# Nanobody substitutions against a DUF4160 domain-containing protein

The target was a DUF4160 domain-containing protein from Hyphomicrobiales.

Target sequence: MQSLHRLGSHMPTVQSFAACKLVIYADDHLPPHFHLKSHGWSCVVDIRSLQITRGSSPVGGTKEALEWAGKNKALLMQKWGEYNERD

Starting nanobody, numbered sequentially along the chain: EVQLVESGGGVVQPGGSLRLSCAASGFTFRLYIMYWYRQAAGIERELIATIDTDGTGYYVDSVKGRFTISRDNSENTMYLQMNSLRAEDTGLYYCARYVNGPGIKAYWGQGTLVTVSS

Predicted starting complex, target first:
Amino acid sequence: MQSLHRLGSHMPTVQSFAACKLVIYADDHLPPHFHLKSHGWSCVVDIRSLQITRGSSPVGGTKEALEWAGKNKALLMQKWGEYNERD
Amino acid sequence: EVQLVESGGGVVQPGGSLRLSCAASGFTFRLYIMYWYRQAAGIERELIATIDTDGTGYYVDSVKGRFTISRDNSENTMYLQMNSLRAEDTGLYYCARYVNGPGIKAYWGQGTLVTVSS
Repeated sequence: MQSLHRLGSHMPTVQSFAACKLVIYADDHLPPHFHLKSHGWSCVVDIRSLQITRGSSPVGGTKEALEWAGKNKALLMQKWGEYNERD
Repeated sequence: EVQLVESGGGVVQPGGSLRLSCAASGFTFRLYIMYWYRQAAGIERELIATIDTDGTGYYVDSVKGRFTISRDNSENTMYLQMNSLRAEDTGLYYCARYVNGPGIKAYWGQGTLVTVSS
């Protein structure tokens, strides 16, 4: 098990927004998903549907991130595969 | 050994169409998300499309509505149908897959050249 989820130059932050960061972790479980993380809140979002599946956010906290994610699913799936597909 | 072989590139006029193929071997193709990238001269490879294991395709904005990614898991082959081609689509097209084992590893084909010129 070699998953390291730390802040720094090698952290799996895919994109930063005013209210949160979008993160895809290595060695994570299906289905393909990302995390939106901020001070004091976090949630898990399914890449295929863009529905929040776990956690919560303040009103408006996810808006910019989810709009960006809808336009960038190809990149999000690429990052998921890069970090989470196994032989 | 993992092998990816692209084919179907050629010279076409603007507005034309091409269909690229990526023949895969050496791994269980149906279990992997697959990708098309392209590389124009003097530029880094850029992701253009992704296809999930169930055949659902996702596209970058520059190709949406013009390109269609598809797969035939029984033939271990991925396709890229390219319509309404533009000069900016000229480049070397690669298929790829990733694996995260003792480190992240990318597998690429040799590429197939697409030239869009009048």

All structures and binding outcomes here were computed, and none was measured.

## D52S/N100Q

The bottom line on D52S/N100Q was poorer predicted binding than the starting design. Binder Asp52 had formed a salt bridge with target Arg48 and touched Met77. Binder Asn100 had rested against target Tyr83 and hydrogen-bonded to its backbone, with main-chain bonds to Glu85 and Arg86. The mutant could not be placed reliably, and neither substitution could be blamed alone.

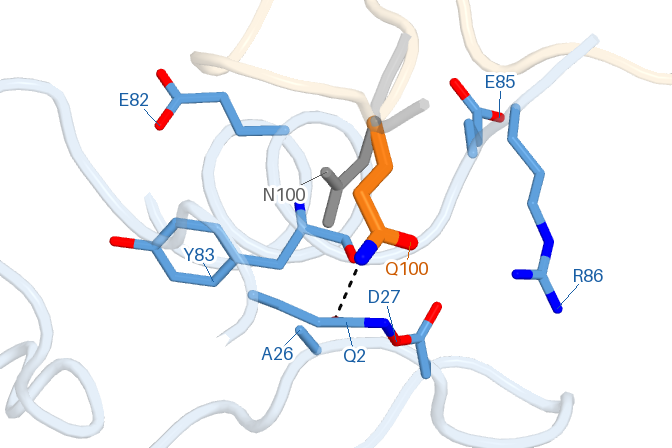
N100Q near target Tyr83, Glu85 and Arg86, with the old side chain gray, the new one orange and target residues blue. These views use one predicted model apiece and draw its polar contacts as dashes; the text counts only contacts that most of the models share.

## L31S

Modelling of L31S showed essentially unaltered binding, so the starting design remained the current lead. Leucine and serine both only grazed target Glu85, suggesting that a hydrophobic side chain added little at this CDR1 position.

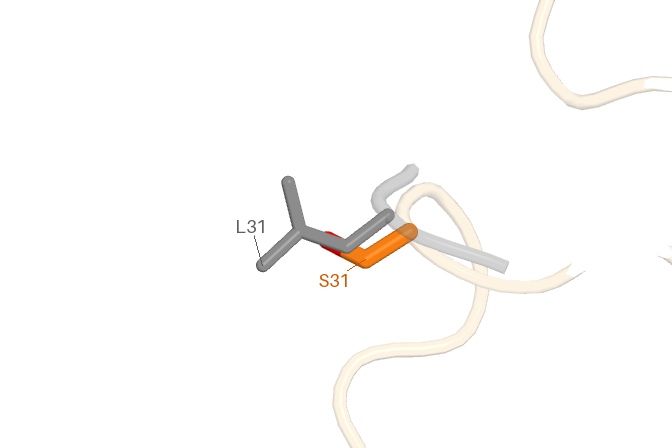
L31S, with no target residue near enough to draw.

## T50L/D52M

Set against the current lead, T50L/D52M was predicted to be a far weaker binder. In CDR2, Thr50 had hydrogen-bonded to the backbone of target Ala74 and nestled against Ala74 and Met77. No dependable complex emerged. Leucine cannot make that side-chain bond, nor can methionine form a salt bridge with target Arg48, so either loss may have mattered.

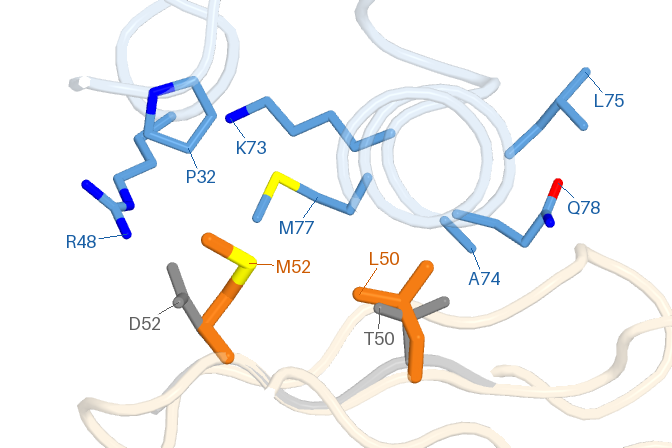
T50L/D52M laid onto the earlier pose, near target Arg48, Ala74 and Met77.

## Y35I

Y35I modified CDR1, and predicted affinity fell sharply. Binder Tyr35 had lain against target Gln78 and hydrogen-bonded to the Met77 backbone. The mutant's placement was uncertain, but a short, branched isoleucine probably could not cover the surface reached by the flat ring.

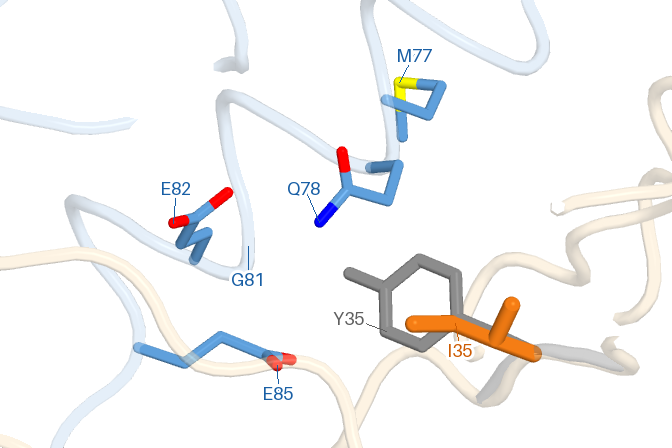
Y35I laid onto the earlier pose, near target Met77 and Gln78.

## N100V

With N100V applied, predicted binding was reduced, and the model settled on no clear pose. Valine lacks the amide with which asparagine can bond to the backbone of target Tyr83. This single substitution suggested that CDR3 depended on that polar fit.

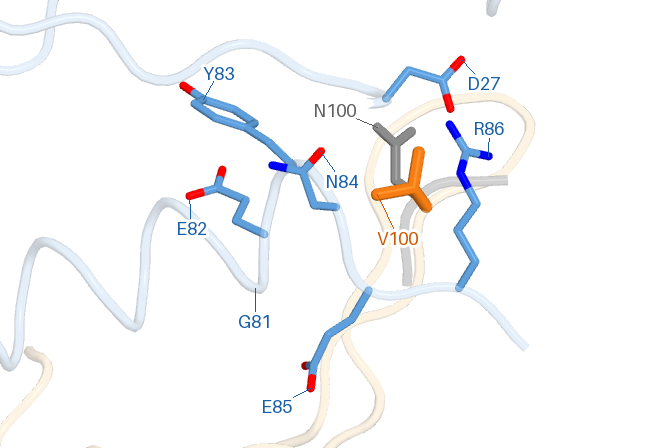
N100V beside target Tyr83, Asn84 and Glu85.

## Y58G/R97K

Y58G/R97K came down to poorer predicted binding. The CDR2 ring of Tyr58 had covered target Lys73, Ala74 and Met77, while CDR3 Arg97 had paired with target Asp87. Glycine removes the ring, and lysine keeps the charge with a different geometry. Without a trustworthy pose or separate mutants, their effects stayed unresolved.

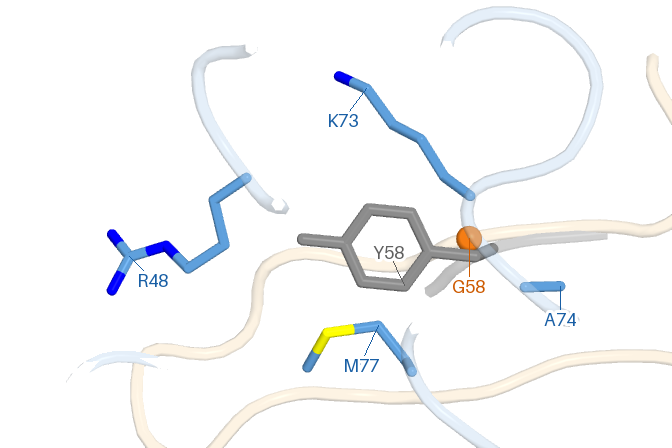
Y58G beside target Lys73, Ala74 and Met77.

## Y98N/N100S

The model reported severely impaired binding for Y98N/N100S. Binder Tyr98 had pressed against target Gln78 and Glu82 and hydrogen-bonded to Gln78. Shortening both CDR3 side chains plausibly removed support along the target helix as far as Tyr83, although no reliable structure was available to show it.

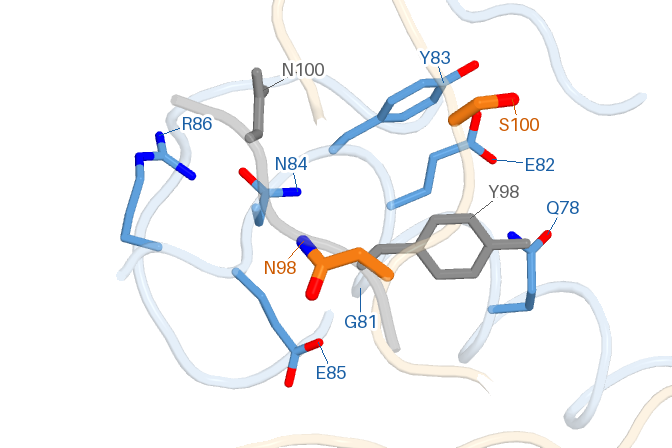
Y98N/N100S laid onto the earlier pose, near target Gln78, Glu82 and Tyr83.

## L31S/V99T

Compared with the current lead, L31S/V99T was a stronger predicted binder. In CDR3, Val99 had leaned on target Arg86 and Asp87, whereas the similarly sized Thr99 hydrogen-bonded to Asp87. Binder Ser31 still only brushed target Glu85. Elsewhere, binder Asn100 gained a bond to target Asp27, and binder Ile33 lost its contacts with target Glu85.

Because L31S alone had been neutral, the gain probably came from V99T offering a hydroxyl to an acidic neighbour. Both substitutions were carried forward.

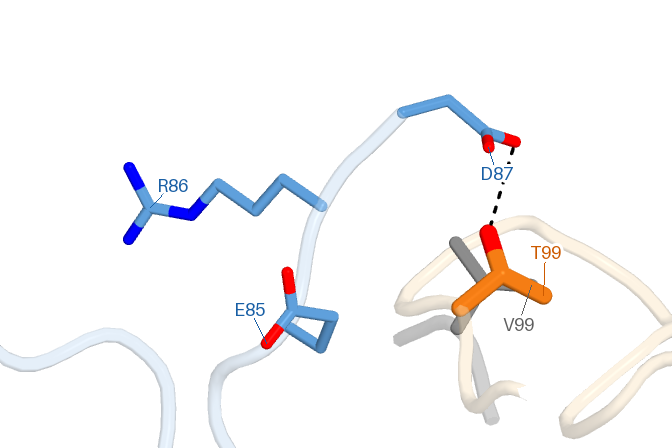
V99T beside target Glu85, Arg86 and Asp87.

## Y32R/G101S

Y32R/G101S altered CDR1 and CDR3, and computed affinity rose. Binder Tyr32 had contacted target Glu85 and bonded to the Arg86 backbone. Arginine kept that bond and added salt bridges to target Glu85 and Asp87. Binder Ser101 skimmed target Asp87, where glycine had made no steady contact. Positive charge plausibly suited this acidic tail, but the substitutions were not separated here. Both joined the current lead.

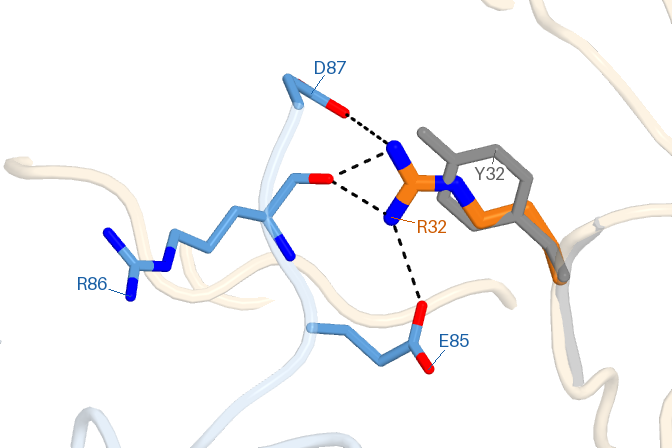
Y32R beside target Glu85, Arg86 and Asp87.

## P102Q

With P102Q in place, predicted binding was enhanced, and the substitution was kept. Neither proline nor glutamine at this CDR3 position contacted the target consistently. Binder Ile33 regained its contacts with target Glu85, and binder Thr50 gained packing against target Met77. However, the binder lost the salt bridge from Arg32 to target Glu85 and the hydrogen bonds made by its Tyr35 and Tyr98. These mixed changes did not explain the gain.

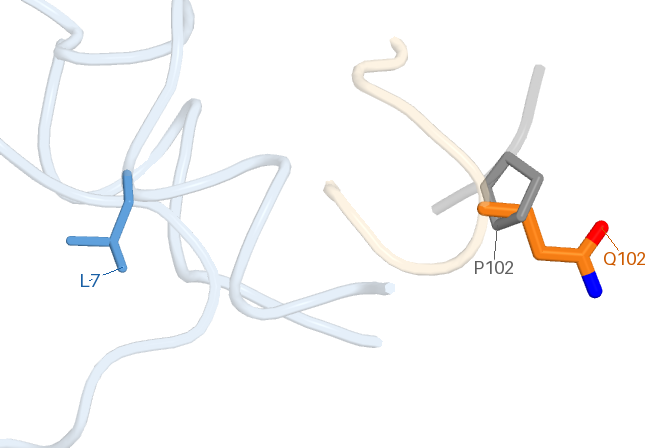
P102Q with target Leu7.

## I33S

The upshot of I33S was that predicted binding was about the same, and the current lead stood. Binder Ile33 had packed against target Met77 and Glu85. Serine kept the main-chain bond to Glu85 and added another hydrogen bond to it, which perhaps offset the lost packing.

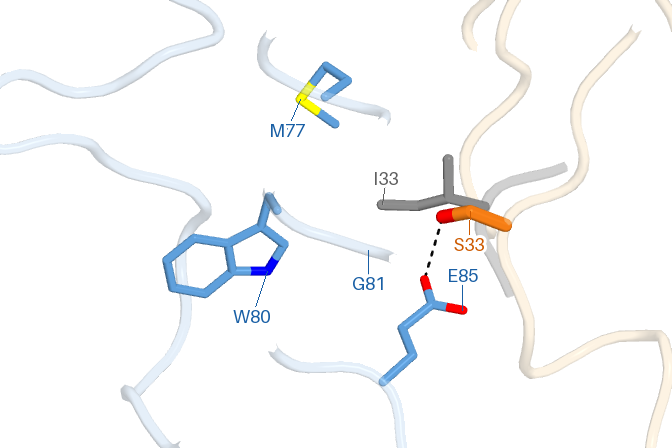
I33S near target Met77 and Glu85.

## Y58W

Model output for Y58W indicated little change in binding, and it was not adopted. Tryptophan covered target Lys73, Ala74 and Met77 just as tyrosine had. The patch apparently accepted either aromatic side chain without rewarding the larger one.

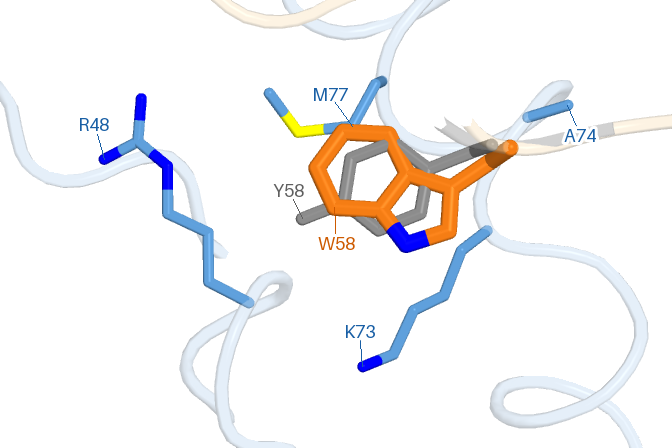
Y58W beside target Lys73, Ala74 and Met77.

## Y98F/S101G

Next to the current lead, Y98F/S101G was predicted to be a roughly equivalent binder and was not kept. Binder Phe98 preserved the packing against target Gln78 and Glu82, suggesting that the ring mattered more than its hydroxyl. Binder Gly101 gave up serine's bond to the target Asp87 backbone, while binder Thr99 gained a bond to that residue, possibly compensating.

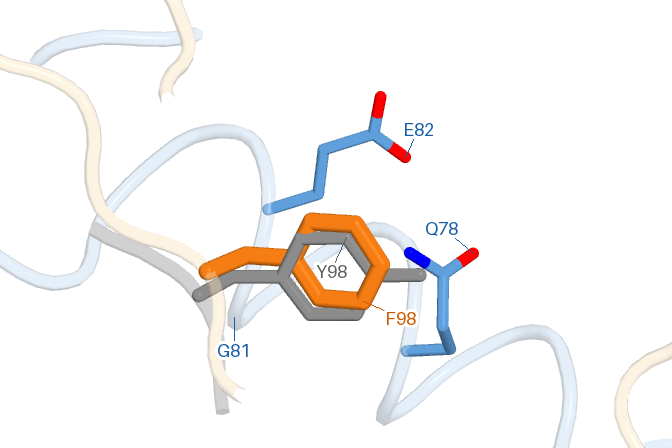
Y98F beside target Gln78, Gly81 and Glu82.

## Y58P/I104H

The binder was changed through Y58P/I104H, and its predicted affinity dropped steeply. Binder Pro58 still touched target Lys73, Ala74 and Met77, but binder Thr50 lost its bond to the Ala74 backbone. In CDR3, Ile104 had contacted target Glu82 and Tyr83, whereas histidine reached only Tyr83. Proline may have strained the CDR2 backbone, or histidine may have fitted poorly.

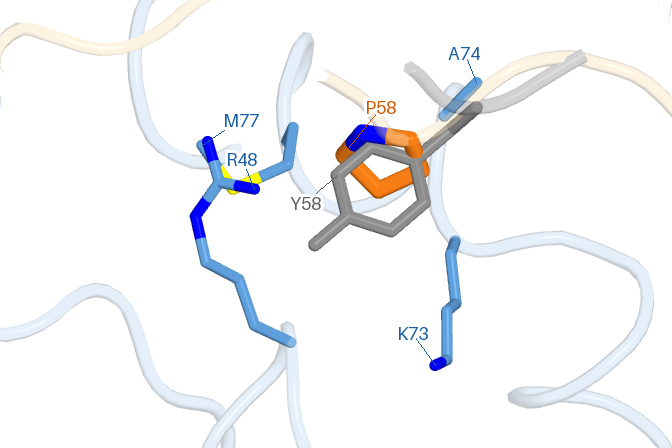
Y58P beside target Lys73, Ala74 and Met77.

## T50H

With T50H introduced, expected binding was greatly reduced, and no convincing pose was found. Binder Thr50 had fitted against target Ala74 and Met77 while bonding to the Ala74 backbone. Histidine, like the leucine tried earlier, was probably too bulky so close to the helix.

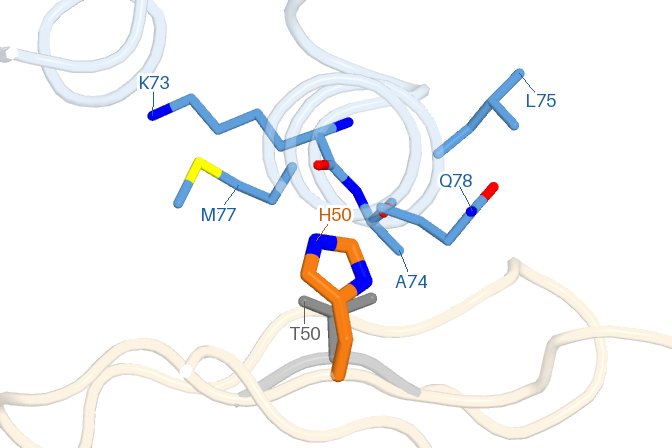
T50H laid onto the earlier pose, near target Ala74 and Met77.

## S31Y/N100D

The net result of S31Y/N100D was much poorer predicted binding. Binder Tyr31 made no lasting target contact. Binder Asp100 abandoned asparagine's contacts with target Tyr83 and Glu85 for a salt bridge with Arg86 and a bond to the Asp87 backbone. Aspartate's side chain cannot donate a hydrogen bond, which may explain the shift, though a cost from S31Y could not be excluded.

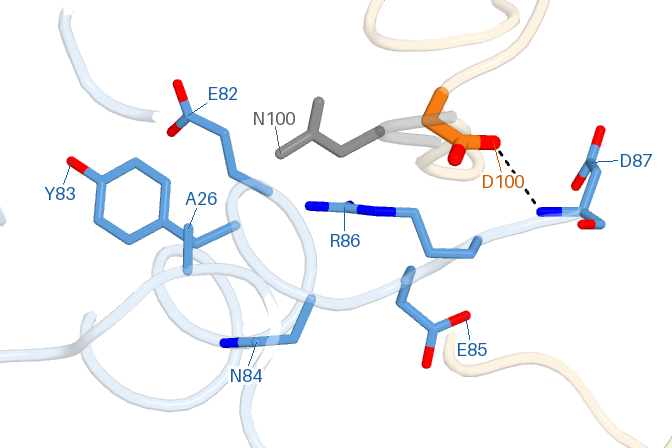
N100D near target Tyr83, Arg86 and Asp87.

## S31A/Y35R

Against the current lead, S31A/Y35R was computed to be a far weaker binder. Binder Ala31 lost serine's faint contact with target Glu85. Binder Arg35 traded tyrosine's packing against target Gln78 for a bond to the Met77 backbone and a salt bridge with Glu85. Meanwhile, binder Thr50 lost hold of target Ala74, and binder Ile33 lost its bond to target Glu85. Together with Y35I, this suggested a need for the ring, although Y35R was not tested alone.

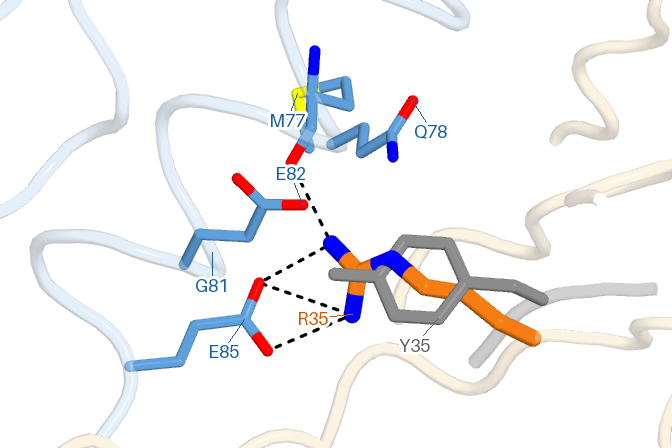
Y35R near target Met77, Gln78 and Glu85.

## N100E/Y107F

N100E/Y107F changed CDR3, and modelled affinity fell a long way. Binder Glu100 kept the main-chain bond to target Glu85 and touched Arg86, but lost Tyr83. Binder Phe107 just reached target Asp87, where tyrosine had made no steady contact, and binder Ser101 lost its bond to that residue. Losing the asparagine was a plausible cause, given N100V, but Y107F may have contributed.

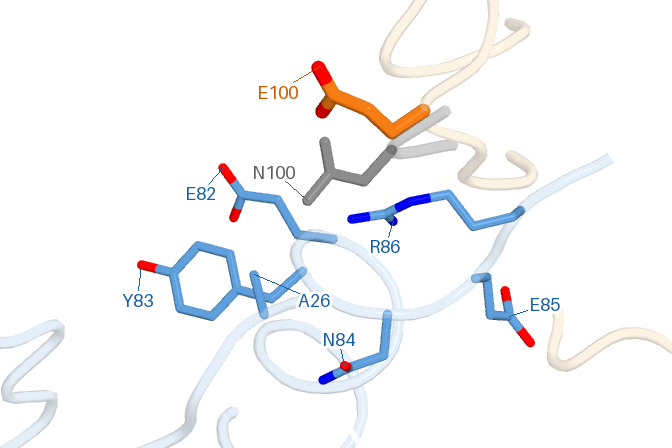
N100E near target Tyr83, Glu85 and Arg86.

## The final design and what the predictions favored

The best design was the lead established by P102Q, carrying L31S/Y32R/V99T/G101S/P102Q. It was predicted to bind far better than the start, with a confidently modelled interface.

Final sequence: EVQLVESGGGVVQPGGSLRLSCAASGFTFRSRIMYWYRQAAGIERELIATIDTDGTGYYVDSVKGRFTISRDNSENTMYLQMNSLRAEDTGLYYCARYTNSQGIKAYWGQGTLVTVSS

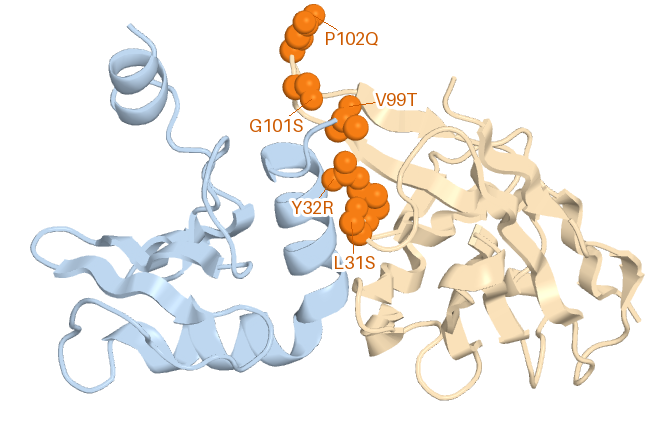
The final complex, with the target pale blue, the binder pale orange and side chains that differ from the start as orange spheres.

Along the target helix from Lys73 to Glu82, the predictions favored aromatic side chains at binder positions 35, 58 and 98, with tryptophan tolerated at 58 and phenylalanine at 98. They also favored the small, hydrogen-bonding threonine at binder position 50. At the helix end, binder Asn100 held target Tyr83, and every mutant that replaced it fared worse. The binder's Asp52 and Arg97 supplied salt bridges and its Ile104 supplied packing, though each was varied only alongside another substitution.

Facing the target tail from Glu85 to Asp87, the predictions favored hydrogen-bond donors: binder Thr99, and Arg32 introduced with Ser101. Binder Gln102 helped without steady contact, and positions 31 and 33 tolerated serine. The predictions argued against bulk at binder position 50, removing the aromatic rings, or replacing Asn100, even when a substitution offered a new salt bridge.